# Editing an antibody Fv against a Magnetovibrio UPF0033 protein

The target is a UPF0033 domain-containing protein from Magnetovibrio sp.

Target sequence: MEKRLDLRGLSCPIPVLKANKAIRQMSAGDVLVCEVTDPASPGDFQNFCSSTGHQLISCETHDASWVLIIKLSA

Starting Fv, numbered sequentially along each chain: VH: EVQLVESGGGVVQPGGSLRLSCAASGFSVSDSILHWVRQAPGKGLEWVSVIIALVNKTYYADSVKGRFSISRDDSKNSLYLQMNSLRTEDTALYYCAKQEVIFDDPVDETYPMLDVWGQGTTVTVSS VL: QSVLTQPPSASGTPGQRVTISCSGSSSIMGRLDINWYQQLPGTAPKLLIYSNNKRPSGVPDRFSGSKSGTSASLAISGLQSEDEADYYCAATLRNLKWVFGGGTKLTVL

A model of the two together, with the target as the first chain:
């Protein structure tokens, strides 16, 4: 239950749309790891998790990117 | 069947307010990208506003910024446009439109489009 | 001033091929995916072309799109009387803001 998405180079709101599409094939308790480069994406994923009930576990900065770890809710 | 139906248009004096509604069916507004686009009599299409539900963001054309507010009600599966401080140049047929994004997974491309439109609701601002 | 510029009108006779242009600055046109919309009299716009040259299901293949340099083009081959309409090019800008060309009124003589 861990899936990784490379979303670097994509602009808001595409990273969240691709993440939401991937989640349709996943289950509660699964972990989604997203790598992004749009500086708007960390805030977008916070909003996404708040509205869907998924848990944003961490947002780690790596040079010119962010790694977002999301745990799917029931 | 995906459908959008606008309502709430009417005649209002300059400086007045009006709220437009767009009832959606066949899809959920809670994860959609929805727009208002208007067309003044005898004129072309003008983009007005967007709401991006999944990230809870809204954007506006400069001509309406500060006066118009786009919103949604997920329980009624509806989109709204609150129009304040109306001017005569706001006179138009107002459409709501759904943006689709096609994902081409083999090449990781996305293709935005406004694929579903309502029939519009008329707003007339005159004294 | 519109980011996308179209001629205000075009005309043709049944059976002819007509093209409608859409131009913009080189810095913008190089990155934009151009859509084309048809608006029949008294109706809502209908998508004809997306991503410069792709047709959605149900659009006849006599409609085609292309983009080269600073210009995009909609071509209508085998022109029919029911093609008499307004045609708009459009694109998505940053933050999903859309821009429309001024529109081209096509008359079928």
């Amino acid at each position: 239950m861990e899936k990784r998405l490379d979303l670097r180079g994509l602009s808001c709101p595409i990273p969240v749309l691709k993440a939401n599409k991937a989640i349709r094939q996943m289950s509660a308790g699964d972990v989604l790891v997203c790598e992004v480069t749009d500086p708007a994406s960390p805030g977008d994923f916070q909003n996404f998790c708040s509205s869907t009930g998924h848990q944003l576990i961490s947002c780690e900065t790596h040079d010119a990117s962010w790694v977002l770890i999301i745990k799917l809710s029931a | 069947e995906v459908q959008l139906v606008e309502s709430g248009g009417g005649v209002v004096q300059p400086g007045g307010s009006l709220r437009l509604s767009c009832a959606a069916s066949g899809f959920s507004v809670s994860d959609s990208i929805l727009h208002w686009v208007r067309q003044a009599p005898g004129k072309g299409l003008e983009w007005v506003s967007v709401i991006i539900a999944l990230v809870n963001k809204t954007y506006y054309a400069d001509s309406v910024k500060g006066r118009f507010s786009i919103s949604r009600d997920d329980s009624k599966n509806s989109l709204y446009l609150q129009m304040n401080s109306l001017r005569t140049e706001d006179t138009a047929l107002y459409y709501c439109a759904k943006q689709e994004v096609i994902f081409d997974d083999p090449v990781d491309e996305t293709y935005p489009m406004l694929d579903v439109w309502g029939q519009g609701t008329t707003v007339t601002v005159s004294s | 001033q519109s980011v996308l510029t179209q001629p205000p009108s075009a005309s043709g006779t049944p059976g002819q091929r007509v093209t409608i242009s859409c131009s913009g600055s080189s810095s913008i046109m190089g990155r934009l995916d151009i859509n084309w919309y048809q608006q029949l009299p008294g109706t809502a716009p209908k998508l004809l072309i997306y991503s410069n040259n792709k047709r959605p299901s149900g659009v006849p293949d006599r409609f085609s799109g292309s983009k080269s340099g600073t210009s995009a083009s909609l071509a209508i081959s085998g022109l029919q009387s029911e093609d008499e309409a307004d045609y708009y090019c459009a694109a998505t800008l940053r933050n999903l803001k859309w821009v429309f060309g001024g529109g081209t009124k096509l008359t079928v003589l």

Every structure and outcome here is a computed prediction, not a lab measurement.

## Heavy-chain F103->E

Is binding preserved with F103->E in CDR-H3?

Prediction: No, it's reduced. F103 lies against target L17, K18 and K21. Glutamate forms salt bridges with both lysines but leaves L17, and heavy-chain D105 loses its bridge to K21. The new charge pairs apparently don't repay the lost hydrophobic cover. The starting Fv remains the working design.

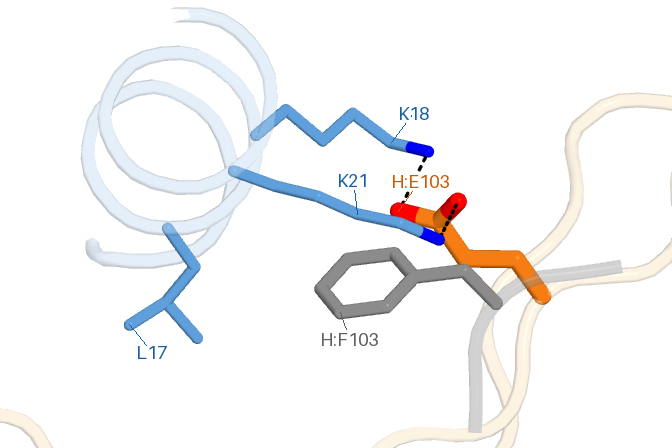
Heavy-chain F103->E, old side chain gray and new one orange, with target L17, K18 and K21 in blue. These views use one predicted model apiece and draw its polar contacts as dashes; only those that persist from model to model count as bonds in the text.

## Heavy-chain K57->S + F103->L

How does K57->S + F103->L affect binding?

Prediction: Unfavourably, so neither edit is kept. In CDR-H2, serine only grazes target D44, where K57 makes a salt bridge. Leucine at 103 keeps target L17 but misses K18 and K21. Either loss could be responsible.

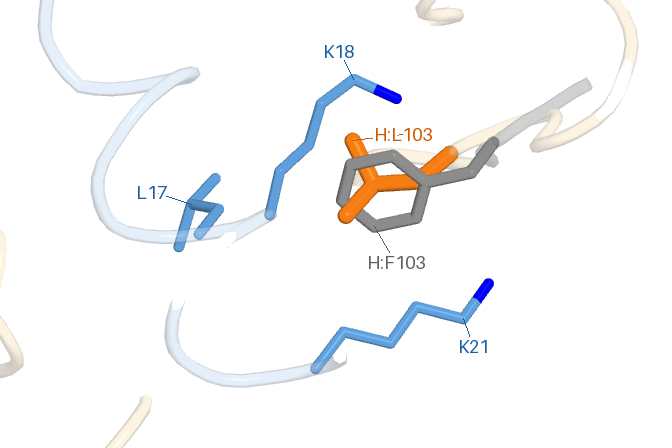
Heavy-chain F103->L with target L17, K18 and K21.

## Heavy-chain I52->V + L54->F

Does I52->V + L54->F in CDR-H2 impair binding?

Prediction: Yes, binding is impaired, and the pair is dropped. The shorter valine nearly loses target P13, while phenylalanine leaves leucine's site at target N20 and F48 for P13, V16 and L17. Contacts gained by heavy-chain I33, V101 and D105 don't compensate.

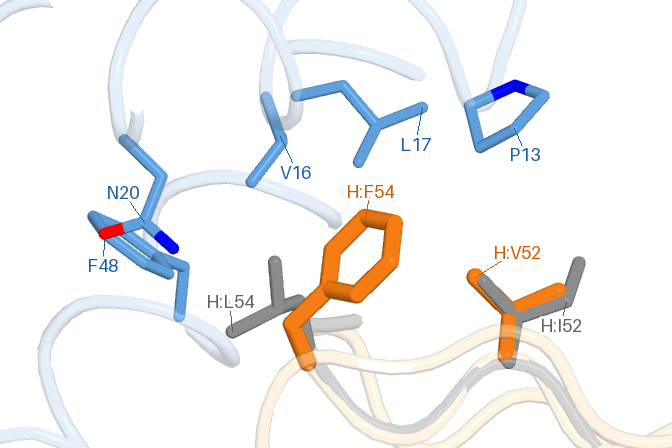
Heavy-chain I52->V + L54->F with target P13, V16, L17, N20 and F48.

## Heavy-chain L54->F

Does binding hold up with L54->F alone?

Prediction: No, it's greatly reduced, and leucine stays. The ring again trades target N20 and F48 for P13, V16 and L17, which suggests it is too bulky for leucine's site. The drop is milder alongside I52->V, perhaps because valine leaves room near P13.

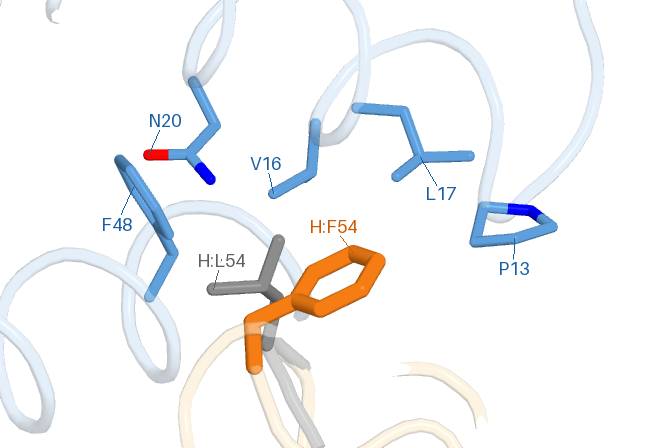
Heavy-chain L54->F with target P13, V16, L17, N20 and F48.

## Heavy-chain I52->T

What does I52->T do to binding?

Prediction: Binding suffers badly, so isoleucine stays. Threonine still meets target P13, but brings a hydroxyl to a nonpolar ring. Heavy-chain I33, A53 and V101 gain contacts, while heavy-chain V55 loses its backbone hydrogen bond to target N47. The polar side chain may unsettle the loop.

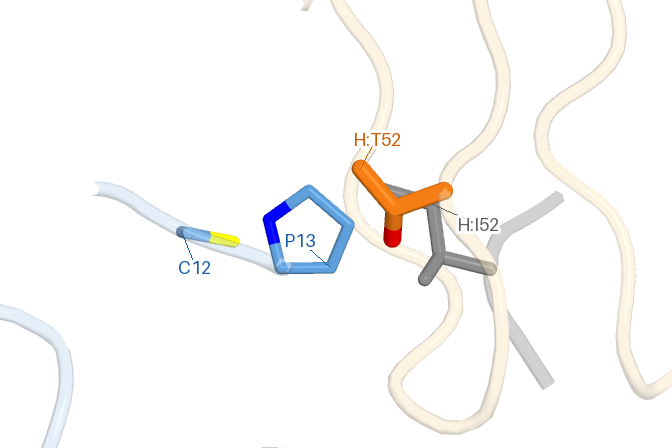
Heavy-chain I52->T with target C12 and P13.

## Heavy-chain L54->V + T110->I

Does L54->V + T110->I weaken binding?

Prediction: No, binding is about the same, and the working design stands. Valine retains target N20 and F48 and adds V16. In CDR-H3, isoleucine rests against target I14 and K18, which threonine only brushes, and heavy-chain D108 gains a backbone hydrogen bond to K18. Both edits may be harmless, or they may cancel.

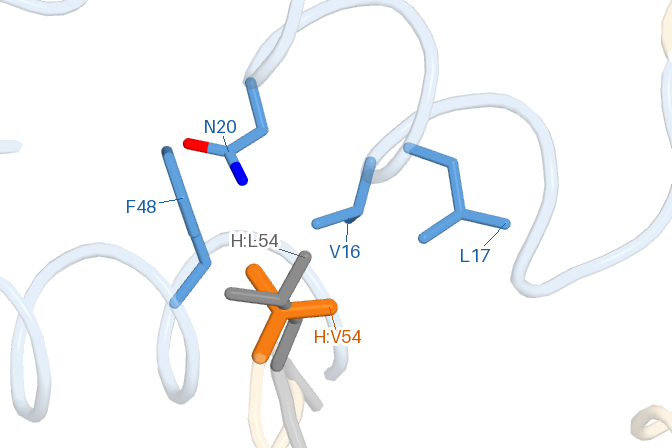
Heavy-chain L54->V with target V16, L17, N20 and F48.

## Heavy-chain D108->A

Is binding preserved in the D108->A variant?

Prediction: Yes, essentially preserved. Alanine gives up the salt bridge to target K18 and hardly reaches it. That bridge seems to contribute little, as is common when water competes for both charges. With nothing gained, D108 stays.

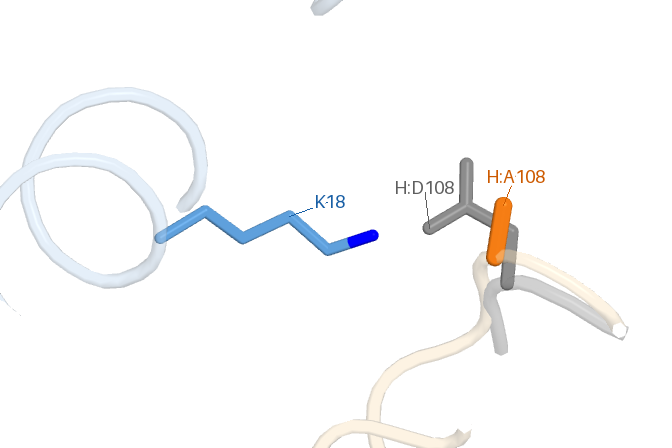
Heavy-chain D108->A with target K18.

## Heavy-chain L54->R + light-chain L96->D

How does binding respond to heavy-chain L54->R + light-chain L96->D?

Prediction: Very unfavourably, and both edits are discarded. Heavy-chain L54 normally sits against target N20 and F48, and light-chain L96, in CDR-L3, against P13. The variant cannot be placed reliably on the target, so its contacts are unknown. Charge at these hydrophobic contacts is a plausible cause, but neither edit can be singled out.

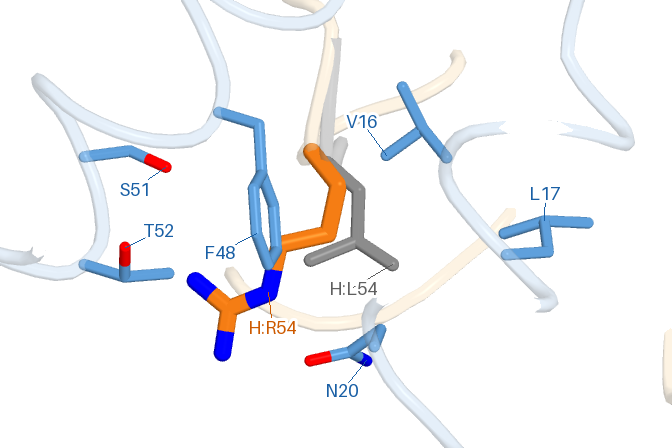
Heavy-chain L54->R with target V16, L17, N20, F48, S51 and T52.

## Heavy-chain N56->Q

Does N56->Q in CDR-H2 impair binding?

Prediction: No, it improves binding. Asparagine has no lasting hold on the target. Glutamine lies along target N47 and hydrogen-bonds to its backbone and to S51. One extra methylene seems to bring the amide within reach of this polar stretch of helix. Q56 joins the working design.

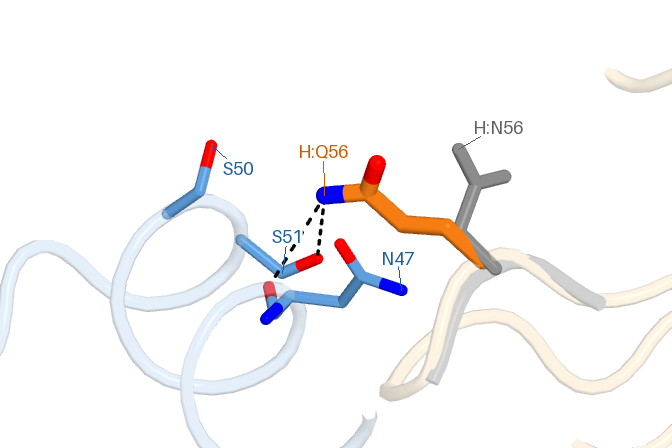
Heavy-chain N56->Q with target N47, S50 and S51.

## Heavy-chain I33->V + T110->V

Is binding preserved with I33->V + T110->V?

Prediction: Preserved and improved, so both edits carry forward. In CDR-H1, valine gives up I33's contact with target L17. At 110, swapping a hydroxyl for a methyl turns a glancing touch into packing against target I14 and K18, and heavy-chain D108 gains a backbone hydrogen bond to K18. That nonpolar fit is appealing, but isoleucine makes similar contacts in a neutral pair, so credit can't be assigned.

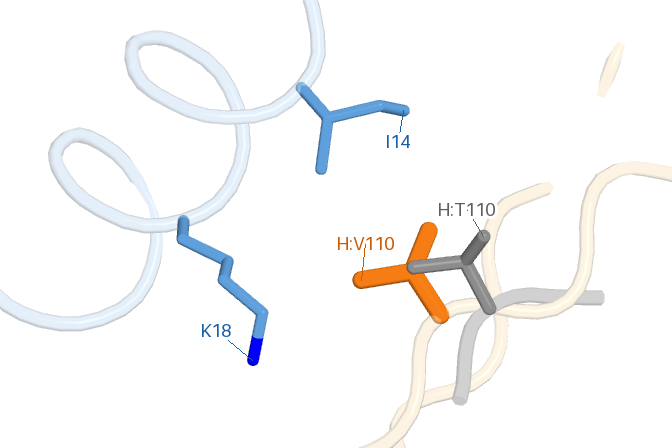
Heavy-chain T110->V with target I14 and K18.

## Light-chain L96->I

What effect does L96->I have on binding?

Prediction: Binding suffers, and leucine is retained. Isoleucine loses steady contact with target P13. Heavy-chain L54 and V101 gain contacts, but heavy-chain V110 and D108 lose their packing and backbone hydrogen bond at target K18. Since the two side chains are isomers, shape probably matters here.

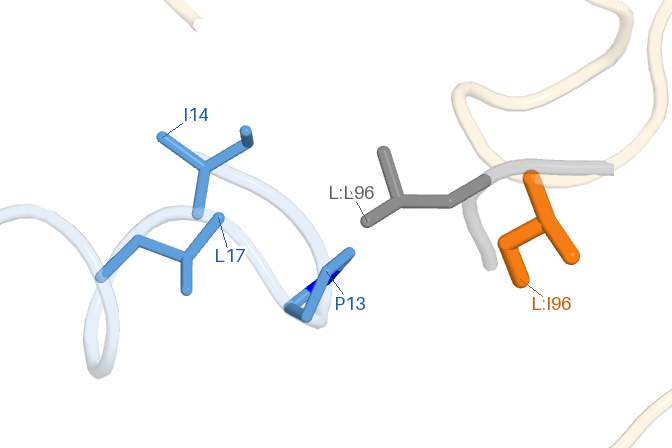
Light-chain L96->I with target P13, I14 and L17.

## Heavy-chain P112->Q

Does P112->Q in CDR-H3 harm binding?

Prediction: No, it improves binding, and Q112 enters the working design. Proline makes no stable contact and glutamine only skims target I14, so direct contact explains little. Removing proline's constraint may let the loop resettle: heavy-chain F103 gains I14 and D105 bridges to target K18, while V110's packing and D108's backbone hydrogen bond at K18 disappear.

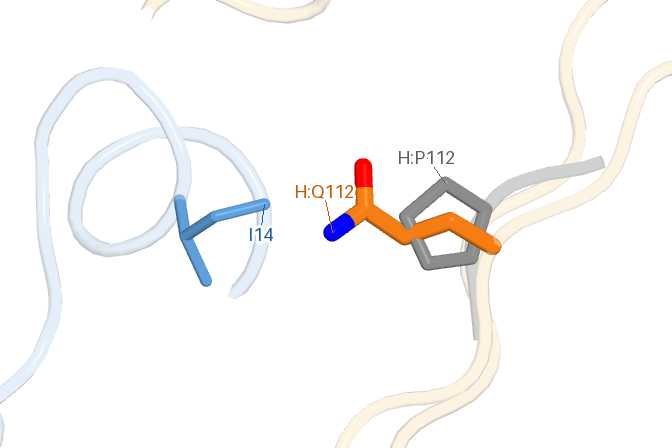
Heavy-chain P112->Q with target I14.

## Heavy-chain F103->V

Does binding hold up in the F103->V variant?

Prediction: No, it's reduced, so phenylalanine stays. Valine keeps target K18 and K21 but loses I14 and L17. Heavy-chain V110 regains K18, while D105 loses its bridge there. Like glutamate and leucine, valine covers only part of the ring's footprint, suggesting that breadth matters.

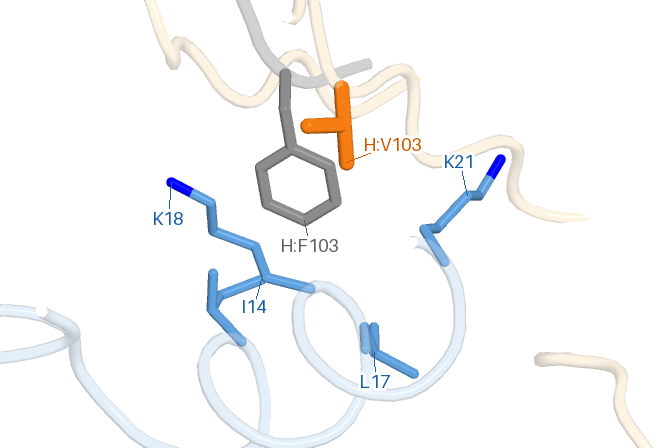
Heavy-chain F103->V with target I14, L17, K18 and K21.

## Heavy-chain V55->H

How does V55->H in CDR-H2 change binding?

Prediction: Binding suffers severely, and the edit is dropped. Histidine keeps valine's contacts with target P13, V16 and D44 and the backbone hydrogen bond to N47. It even adds L17 and a hydrogen bond to P13's backbone, although heavy-chain I52 loses P13. The contacts don't explain so large a drop, but a bulky polar ring may crowd this mostly nonpolar spot.

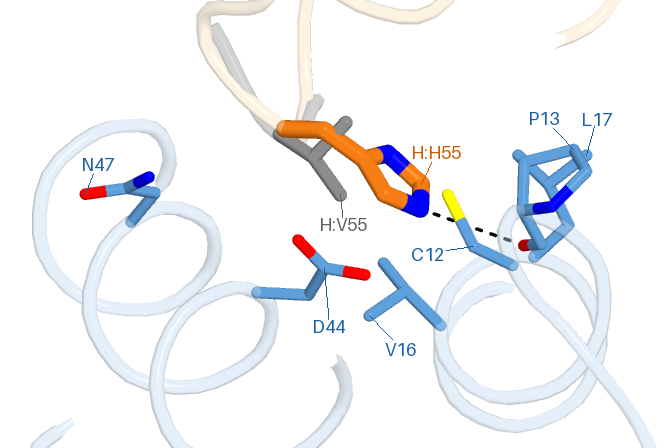
Heavy-chain V55->H with target C12, P13, V16, L17, D44 and N47.

## Heavy-chain A53->R

Does A53->R in CDR-H2 impair binding?

Prediction: No, binding is left intact. Both side chains only graze target S51, so arginine may extend into solvent. Light-chain N95 gains a backbone-to-backbone hydrogen bond with target C12, without evident benefit. The working design keeps alanine.

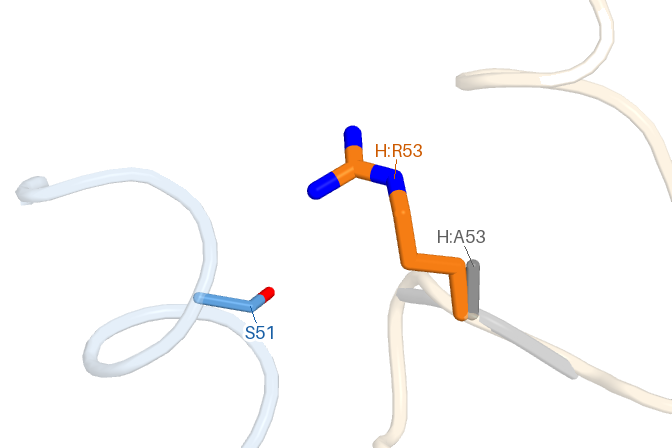
Heavy-chain A53->R with target S51.

## The final design

The best design carries heavy-chain I33->V + N56->Q + T110->V + P112->Q. It is predicted to bind far better than the starting Fv, with a confidently modelled interface.

Final sequence: VH: EVQLVESGGGVVQPGGSLRLSCAASGFSVSDSVLHWVRQAPGKGLEWVSVIIALVQKTYYADSVKGRFSISRDDSKNSLYLQMNSLRTEDTALYYCAKQEVIFDDPVDEVYQMLDVWGQGTTVTVSS VL: QSVLTQPPSASGTPGQRVTISCSGSSSIMGRLDINWYQQLPGTAPKLLIYSNNKRPSGVPDRFSGSKSGTSASLAISGLQSEDEADYYCAATLRNLKWVFGGGTKLTVL

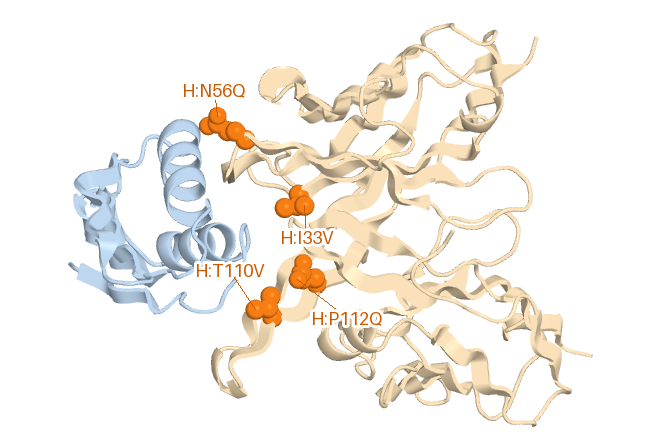
The final complex, target pale blue and binder pale orange, with side chains that differ from the start as orange spheres.

## What this target wants

The predictions favour close-fitting aliphatic side chains around target P13, V16 and F48: heavy-chain I52, L54 and V55, plus light-chain L96. Target I14, L17, K18 and K21 favour the broad ring of heavy-chain F103, with heavy-chain V101 and V110 adding nonpolar contact. Target N47 and S51 suit an amide with glutamine's reach at heavy-chain 56, and glutamine also beats proline at heavy-chain 112, probably indirectly.

Heavy-chain D31, K57 and D105 form modelled salt bridges with target R24, D44 and K18, though none is edited alone. Heavy-chain 53 and 108 tolerate the substitutions tried.

The predictions argue against rings at heavy-chain 54 or 55, threonine at 52, smaller or charged side chains at 103, and isoleucine at light-chain 96. Charging heavy-chain 54 and light-chain 96 together also fares poorly. Throughout, fit appears to matter more than added contacts.